Editing a minibinder against a VC0181 family protein

A tyrosine on one of the target's strands stood out at this site, because it met the binder through both backbone hydrogen bonds and hydrophobic packing. The target was an integrative and conjugative element protein of the VC0181 family, from Bacteroidota, and the binder was a helical minibinder of 66 residues. All structures here were computed, and every effect on binding is a prediction, not a measurement.

Target sequence: MINIEVGVYNIFFSKKVLNDIKIYKQDTKEKNESGGILLGQVLNQNIYVLKYSDPCKSDKSTRYSFERDKKNAQKIINHEFAESSGKTIYLGEWHTHPEKLPTPSNQDLKMIKEQYKKNKLNEKFLILFILGTQDFYIGIYTGKEIISKTLPLK

Starting binder: SNVMSEKDKEEAFRAIKKLPGLGNAKDIYRAIAYMDEHAEAYRRYLELVEADDEDGAIELLLTILN

A model of the two together, with the target as the first chain:
Amino acid sequence: MINIEVGVYNIFFSKKVLNDIKIYKQDTKEKNESGGILLGQVLNQNIYVLKYSDPCKSDKSTRYSFERDKKNAQKIINHEFAESSGKTIYLGEWHTHPEKLPTPSNQDLKMIKEQYKKNKLNEKFLILFILGTQDFYIGIYTGKEIISKTLPLK
Amino acid sequence: SNVMSEKDKEEAFRAIKKLPGLGNAKDIYRAIAYMDEHAEAYRRYLELVEADDEDGAIELLLTILN
Repeated sequence: MINIEVGVYNIFFSKKVLNDIKIYKQDTKEKNESGGILLGQVLNQNIYVLKYSDPCKSDKSTRYSFERDKKNAQKIINHEFAESSGKTIYLGEWHTHPEKLPTPSNQDLKMIKEQYKKNKLNEKFLILFILGTQDFYIGIYTGKEIISKTLPLK
Repeated sequence: SNVMSEKDKEEAFRAIKKLPGLGNAKDIYRAIAYMDEHAEAYRRYLELVEADDEDGAIELLLTILN
């Protein structure tokens, strides 16, 4: 796992999940944004990102935008929650950007705030993960602010 | 029923302590106590360790602790 300290939280990000997401890197001009959700478990201030969802056919994407299908994402959340007897939960969102050093757009920030308000899970945060071509952005939205880092993919 | 020897518990303690974010001794003892009383959980833990499946082992231990 990769340990990323963000504010008071420790994000333990599965190397397998990160490597799988890297396949969607927008490293050619023909690639649209890709994305999905992040899932895992929380123990105290330790957030374990253990699973992700792949893009699906009903998602909407362009070179510079991504909107995941709400029904598909909810189906995955419900399935993982049931399969784990309520232990694996929705942790946040991932998507790609075509630039080297990814930064959330205003639309990305609006989306994560909307998901936070809608999310009835007992966690007081959501993760926003953005894969760039050289770096990744990882942020935690706490309902008041977003605390973030940008780190190299290496 | 108890399925872990004292040696098994010591080995598990050392191995779990090295896992990311699971170094709290109280949490490790809780996980070991659960596996000592639940043979299928201990068997699954050993399978994941033998497969070198760190993510799987962490997921199992978190499931026990939560």

That tyrosine was the target's Tyr48. A binder loop reached it through the backbone of Pro20 and Gly21, while the binder's fourth helix laid Ile58 and Leu62 against it. The contacts of this helix ran from the target's Met1 to its Gln41 and Leu43, with the binder's terminal Asn66 just beyond. The starting sequence served as the first working design.

In the first step, Pro20Leu with Asn66Leu made predicted binding about the same, and the pair was not kept. Leu20 gave up the proline's packing against the target's Met1 and Phe12, but leaned on Tyr48 and added a backbone hydrogen bond to Asn46. Leu66 exchanged hydrogen bonds to the target's Gln41, Val42 and Lys87 for packing against Gln41 and Lys87. Neighboring contacts shifted too, with binder Leu22 reaching target Leu43, so gains may have offset losses.

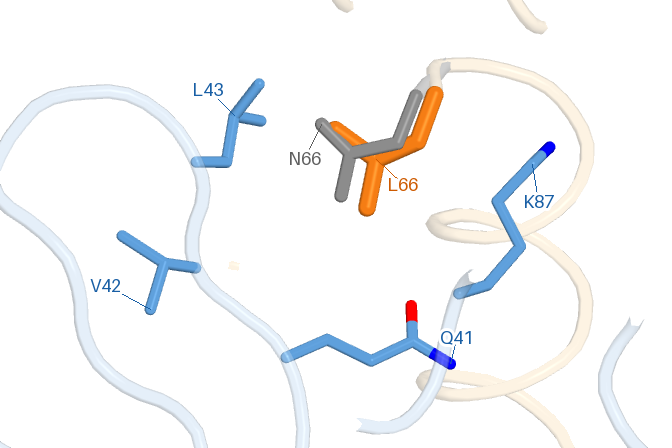
Asn66Leu beside target Gln41, Val42, Leu43 and Lys87, with the old side chain in gray, the new one in orange and target residues in blue. These views use one predicted model apiece and draw its polar contacts as dashes; the description keeps to bonds found in a majority of the models.

For Gly21Glu, the computed verdict was strongly detrimental. The glycine backbone had hydrogen-bonded to the target's Asn46 and Tyr48. Glutamate merely rested against Phe12 and Asn46, and the binder's Pro20 also lost its bond to Tyr48. Glycine allows backbone angles and close approaches that other residues resist, and this loop probably relied on that freedom.

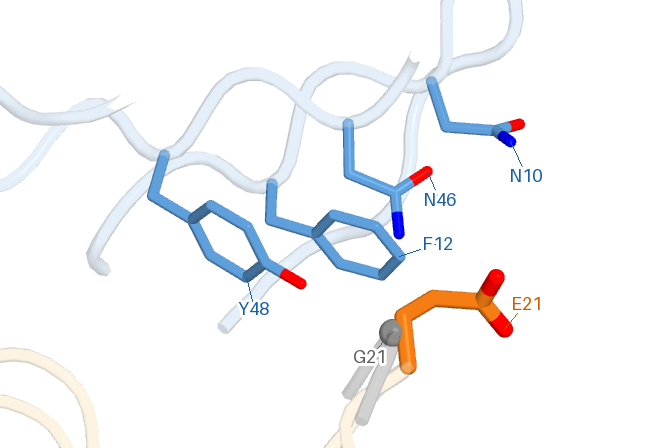
Gly21Glu with target Asn10, Phe12, Asn46 and Tyr48.

As I read the prediction, Glu54Lys was a large loss for binding. The glutamate, on the fourth helix, had hydrogen-bonded to the backbone of the target's Met1, whereas lysine found no lasting partner. Lysine's side chain cannot accept that bond, and its positive charge may be unwelcome near the target's amino terminus.

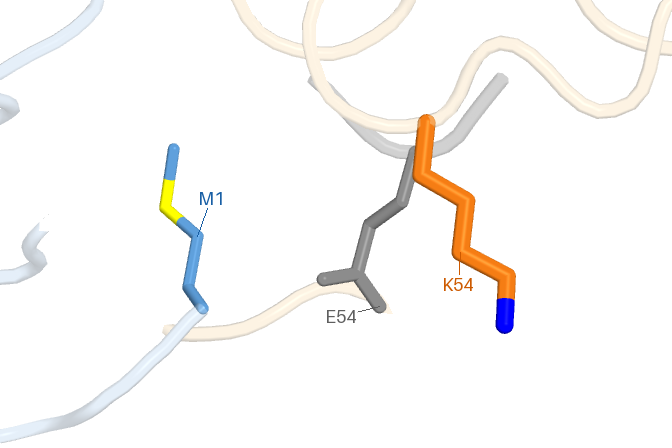
Glu54Lys next to target Met1.

The modeled effect of Glu54Lys with Asp55Arg was severely detrimental. The original acids had bonded to the target's Met1 and Ser14, but the variant could not be placed reliably, leaving no new contacts to interpret. Since Glu54Lys was already very costly alone, the arginine's share remained unknown.

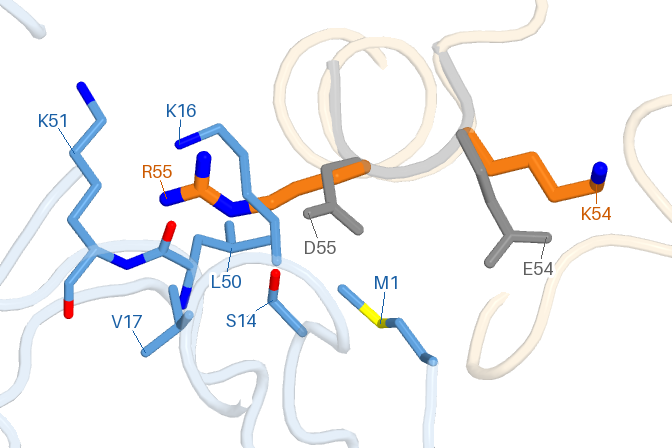
Asp55Arg and Glu54Lys laid onto the earlier design's pose, with target Met1, Ser14, Lys16, Val17, Leu50 and Lys51.

Asp27Ser with Glu54Arg was highly unfavorable for predicted binding. Asp27, on the binder's second helix, had only grazed the target's Leu43 and Asn44, and serine held no contact there. Arg54 lost the bond to the target's Met1, as lysine had. I suspect the charge reversal again, although this step did not separate the edits.

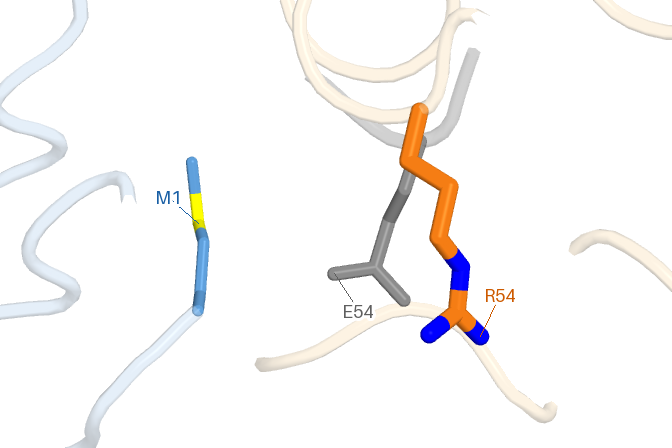
Glu54Arg next to target Met1.

Introducing Asn66Asp was predicted to lower binding sharply. The asparagine had hydrogen-bonded to the target's Gln41 and the backbone of Val42, while its own backbone bonded to Lys87. With aspartate, no dependable binding arrangement emerged. Aspartate has nearly the same shape but lacks the amide donor, and its charge, added beside the binder's terminal carboxylate, may have suited this spot poorly.

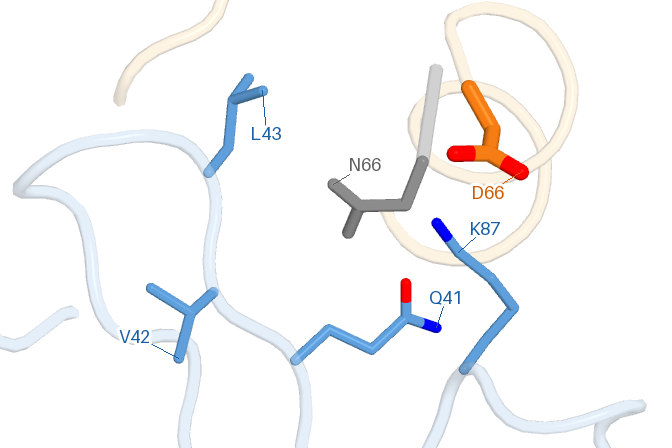
Asn66Asp among target Gln41, Val42, Leu43 and Lys87.

Glu59Ala made modeled binding weaker. From the fourth helix, glutamate had lain against the target's Leu50 and formed a salt bridge with Lys51. Alanine did neither, showing instead a backbone bond to the target's Gln41, which lost its bond to binder Asn66. This edit alone could not distinguish the missing charge from the missing bulk.

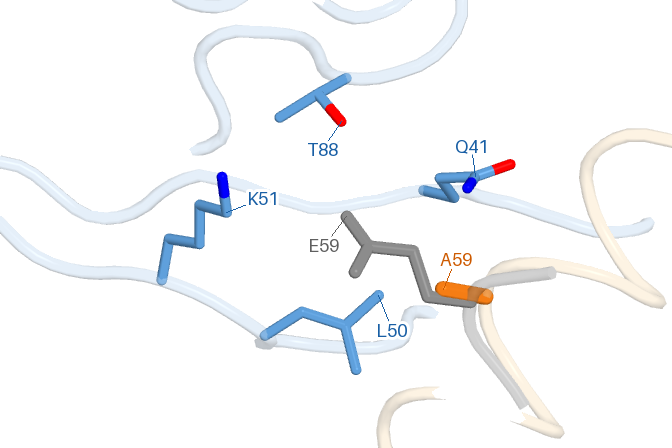
Glu59Ala with target Gln41, Leu50, Lys51 and Thr88.

The verdict on Asn66His was detrimental in the prediction. Histidine preserved the bond to the backbone of the target's Val42 and packed against Lys87, but the hydrogen bonds to Gln41 and Lys87 disappeared. The rigid ring apparently reproduced only part of what the smaller amide had done.

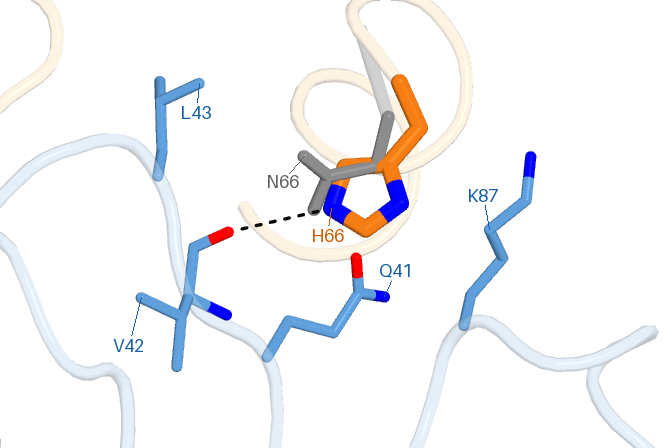
Asn66His among target Gln41, Val42, Leu43 and Lys87.

To my eye, Leu62Ser with Leu65Gln was a major loss for predicted binding. Leu62 had nestled among the target's Gln41, Leu43 and Tyr48, with Leu65 also covering Leu43. The variant had no trustworthy placement. Polar replacements probably dismantled the hydrophobic contact between helix and strands, though neither edit could be blamed individually.

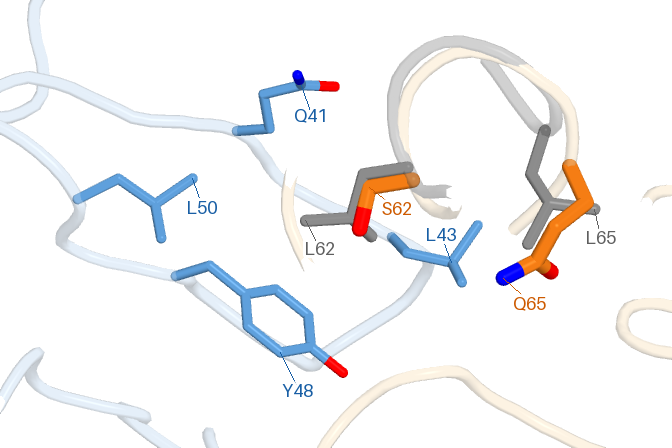
Leu62Ser and Leu65Gln laid onto the earlier design's pose, with target Gln41, Leu43, Tyr48 and Leu50.

The computed effect of Arg43Glu with Asp55Glu was roughly neutral, and the working design stayed unchanged. Binder position 43, on the third helix, had no persistent target contact in either form. Glu55 kept the aspartate's bond to the target's Ser14, added one to the Lys15 backbone, and packed against Met1, Ser14 and Lys16. Meanwhile binder Glu54 lost its bond to Met1. The longer side chain reached more of the target without any evident net benefit.

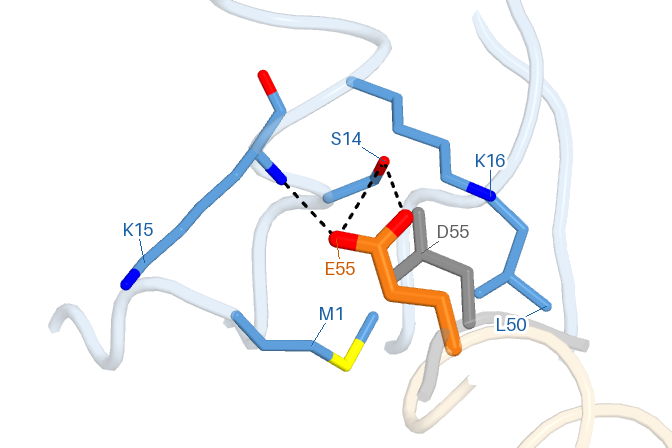
Asp55Glu with target Met1, Ser14, Lys15, Lys16 and Leu50.

Glu59Val was essentially neutral for predicted binding and was not carried forward. Valine lost the salt bridge to the target's Lys51 but still covered Leu50. Set beside alanine, this suggested that packing mattered more here than charge. Other contacts moved as well: binder Asp27 gained a bond to target Asn44, while binder Glu54 and Asp55 lost theirs to Met1 and Ser14. The Glu54 bond had again vanished without a net penalty, hinting that the basic residues there had done more harm than simply breaking it.

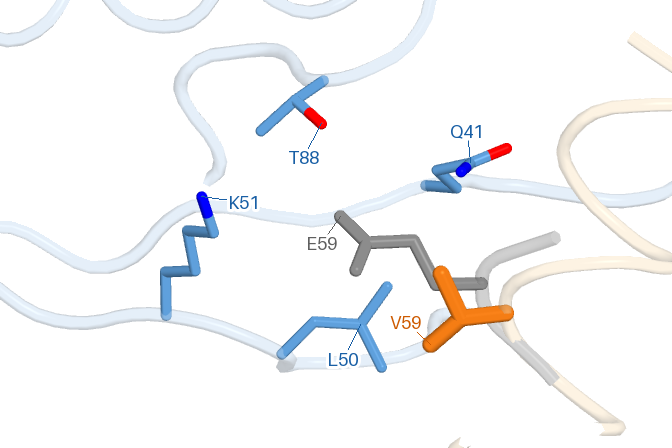
Glu59Val with target Gln41, Leu50, Lys51 and Thr88.

Introducing Ile58Leu with Asn66Trp was expected to lower binding greatly. Ile58 had sat against the target's Met1 and Tyr48, and Asn66 had tied the binder's end to Gln41, Val42 and Lys87. The variant's position was too uncertain to read contacts from. Tryptophan may have been too bulky, or leucine the wrong shape, and the pair left that open.

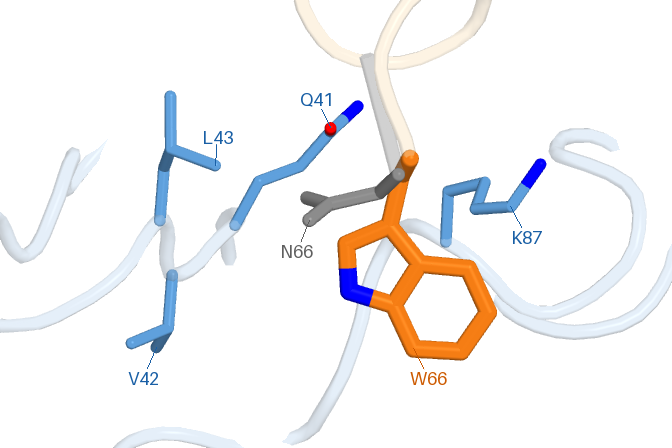
Asn66Trp among target Gln41, Val42, Leu43 and Lys87.

Ala15Glu made computed binding no different to speak of, and was set aside. This position on the binder's first helix had no stable contact with the target before or after, so the added charge presumably had little to act on.

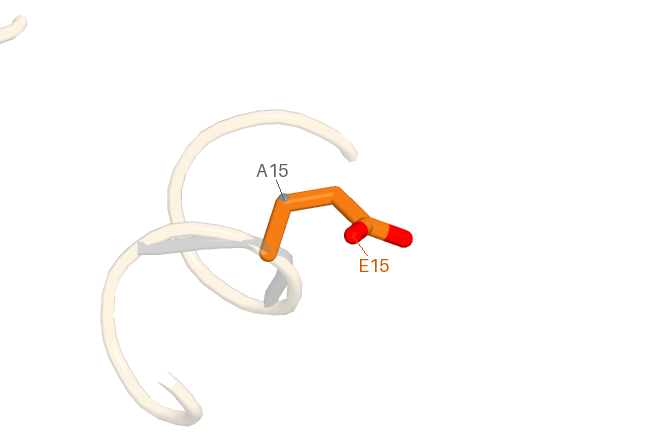
Ala15Glu, with no target residue near enough to be drawn.

For Leu62Ile, the modeled verdict was heavily detrimental. Isoleucine touched the same target residues as leucine, namely Gln41, Leu43 and Tyr48, although binder Asn66 lost its bond to Gln41. The contacts hardly explained so large a drop. Branching closer to the backbone may have changed how the helix seated on the strands.

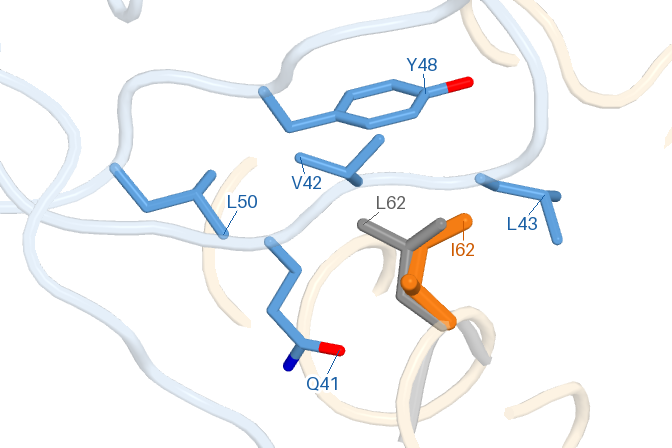
Leu62Ile with target Gln41, Val42, Leu43, Tyr48 and Leu50.

I took Asp27Ser with Asp55Ser as a loss for predicted binding. Ser55 retained the hydrogen bond to the target's Ser14, and Ser27 gave up only a marginal brush with Leu43 and Asn44, so the contacts offered little explanation. Removing negative charge near the target's Lys16 and Lys51 was one possibility, consistent with glutamate being tolerated at binder position 55, but neither serine was tested alone.

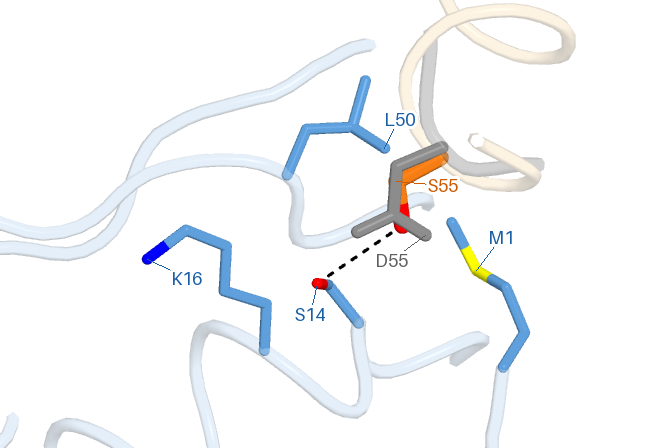
Asp55Ser with target Met1, Ser14, Lys16 and Leu50.

The predicted effect of Thr63Asn was favorable, and this variant became the working design. Asparagine kept the threonine's hydrogen bond from the fourth helix to the target's Gln41, and its backbone now bonded to Lys87. That backbone bond had also appeared with Glu59Val and in the first step, both neutral, so it was unlikely to be the whole reason. The longer amide may have met Gln41 with better geometry.

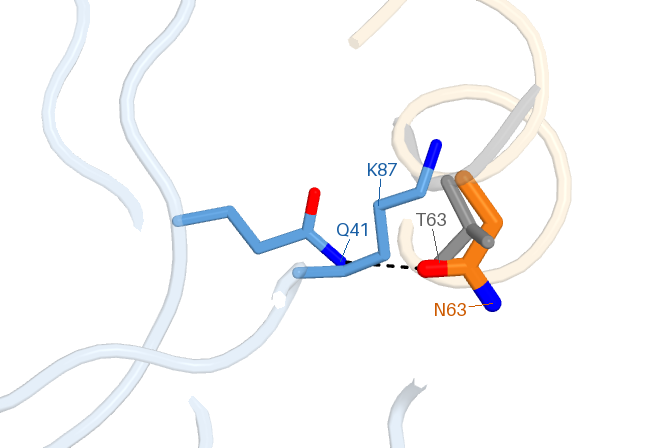
Thr63Asn with target Gln41 and Lys87.

Added to that working design, Asn24Asp with Ile58Val was favorable for computed binding, and both edits were kept. Binder position 24, in a loop, made no sustained target contact before or after. Valine, one carbon smaller than isoleucine, still fitted against the target's Met1 and Tyr48, and binder Asp55 gained packing against Ser14. The helix may have settled closer, or Asp24 may have helped through charge or loop shape, so the credit belonged to the pair.

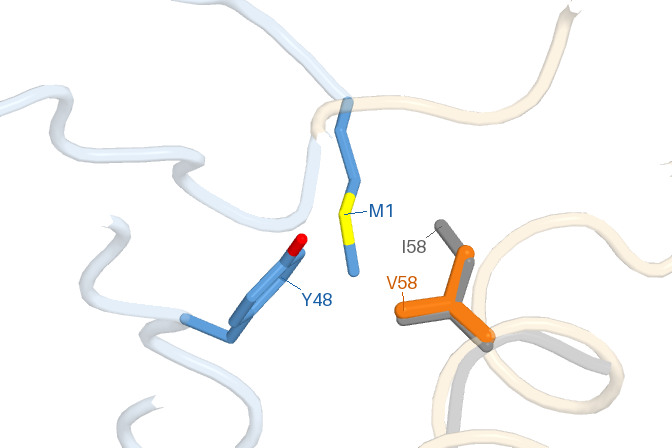
Ile58Val with target Met1 and Tyr48.

The best design overall carried Asn24Asp, Ile58Val and Thr63Asn. It was predicted to bind far better than the start, with a confidently modeled interface.

Final binder: SNVMSEKDKEEAFRAIKKLPGLGDAKDIYRAIAYMDEHAEAYRRYLELVEADDEDGAVELLLNILN

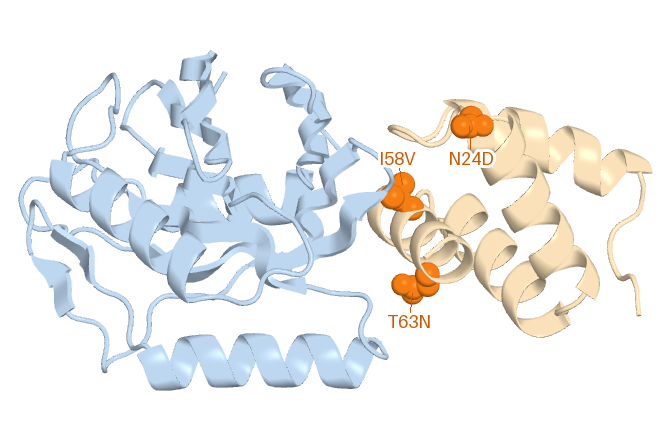
The whole final complex, with the target in pale blue, the binder in pale orange and the side chains that differ from the start as orange spheres.

Against this target, the predictions favored a loop and a helix converging on its Tyr48. In the binder loop, Gly21 supplied backbone hydrogen bonds that glutamate disrupted, while Pro20 covered the target's Met1 and Phe12. On the helix, they favored leucine specifically at 62, where even isoleucine was costly, supported by Leu65 and a beta-branched hydrophobic residue at 58. Making the leucines polar together was strongly disfavored. Binder position 59 appeared to need enough side chain to cover the target's Leu50, whereas the salt bridge to Lys51 was absent even from the final design.

Around that core, the predictions favored acids at binder positions 54 and 55, and asparagines at 63 and 66 facing the target's Gln41. They argued against a positive charge at binder position 54, alanine at 59, and aspartate or histidine at 66. At that terminal position leucine was tolerated and tryptophan fared badly, but each was seen only alongside another edit.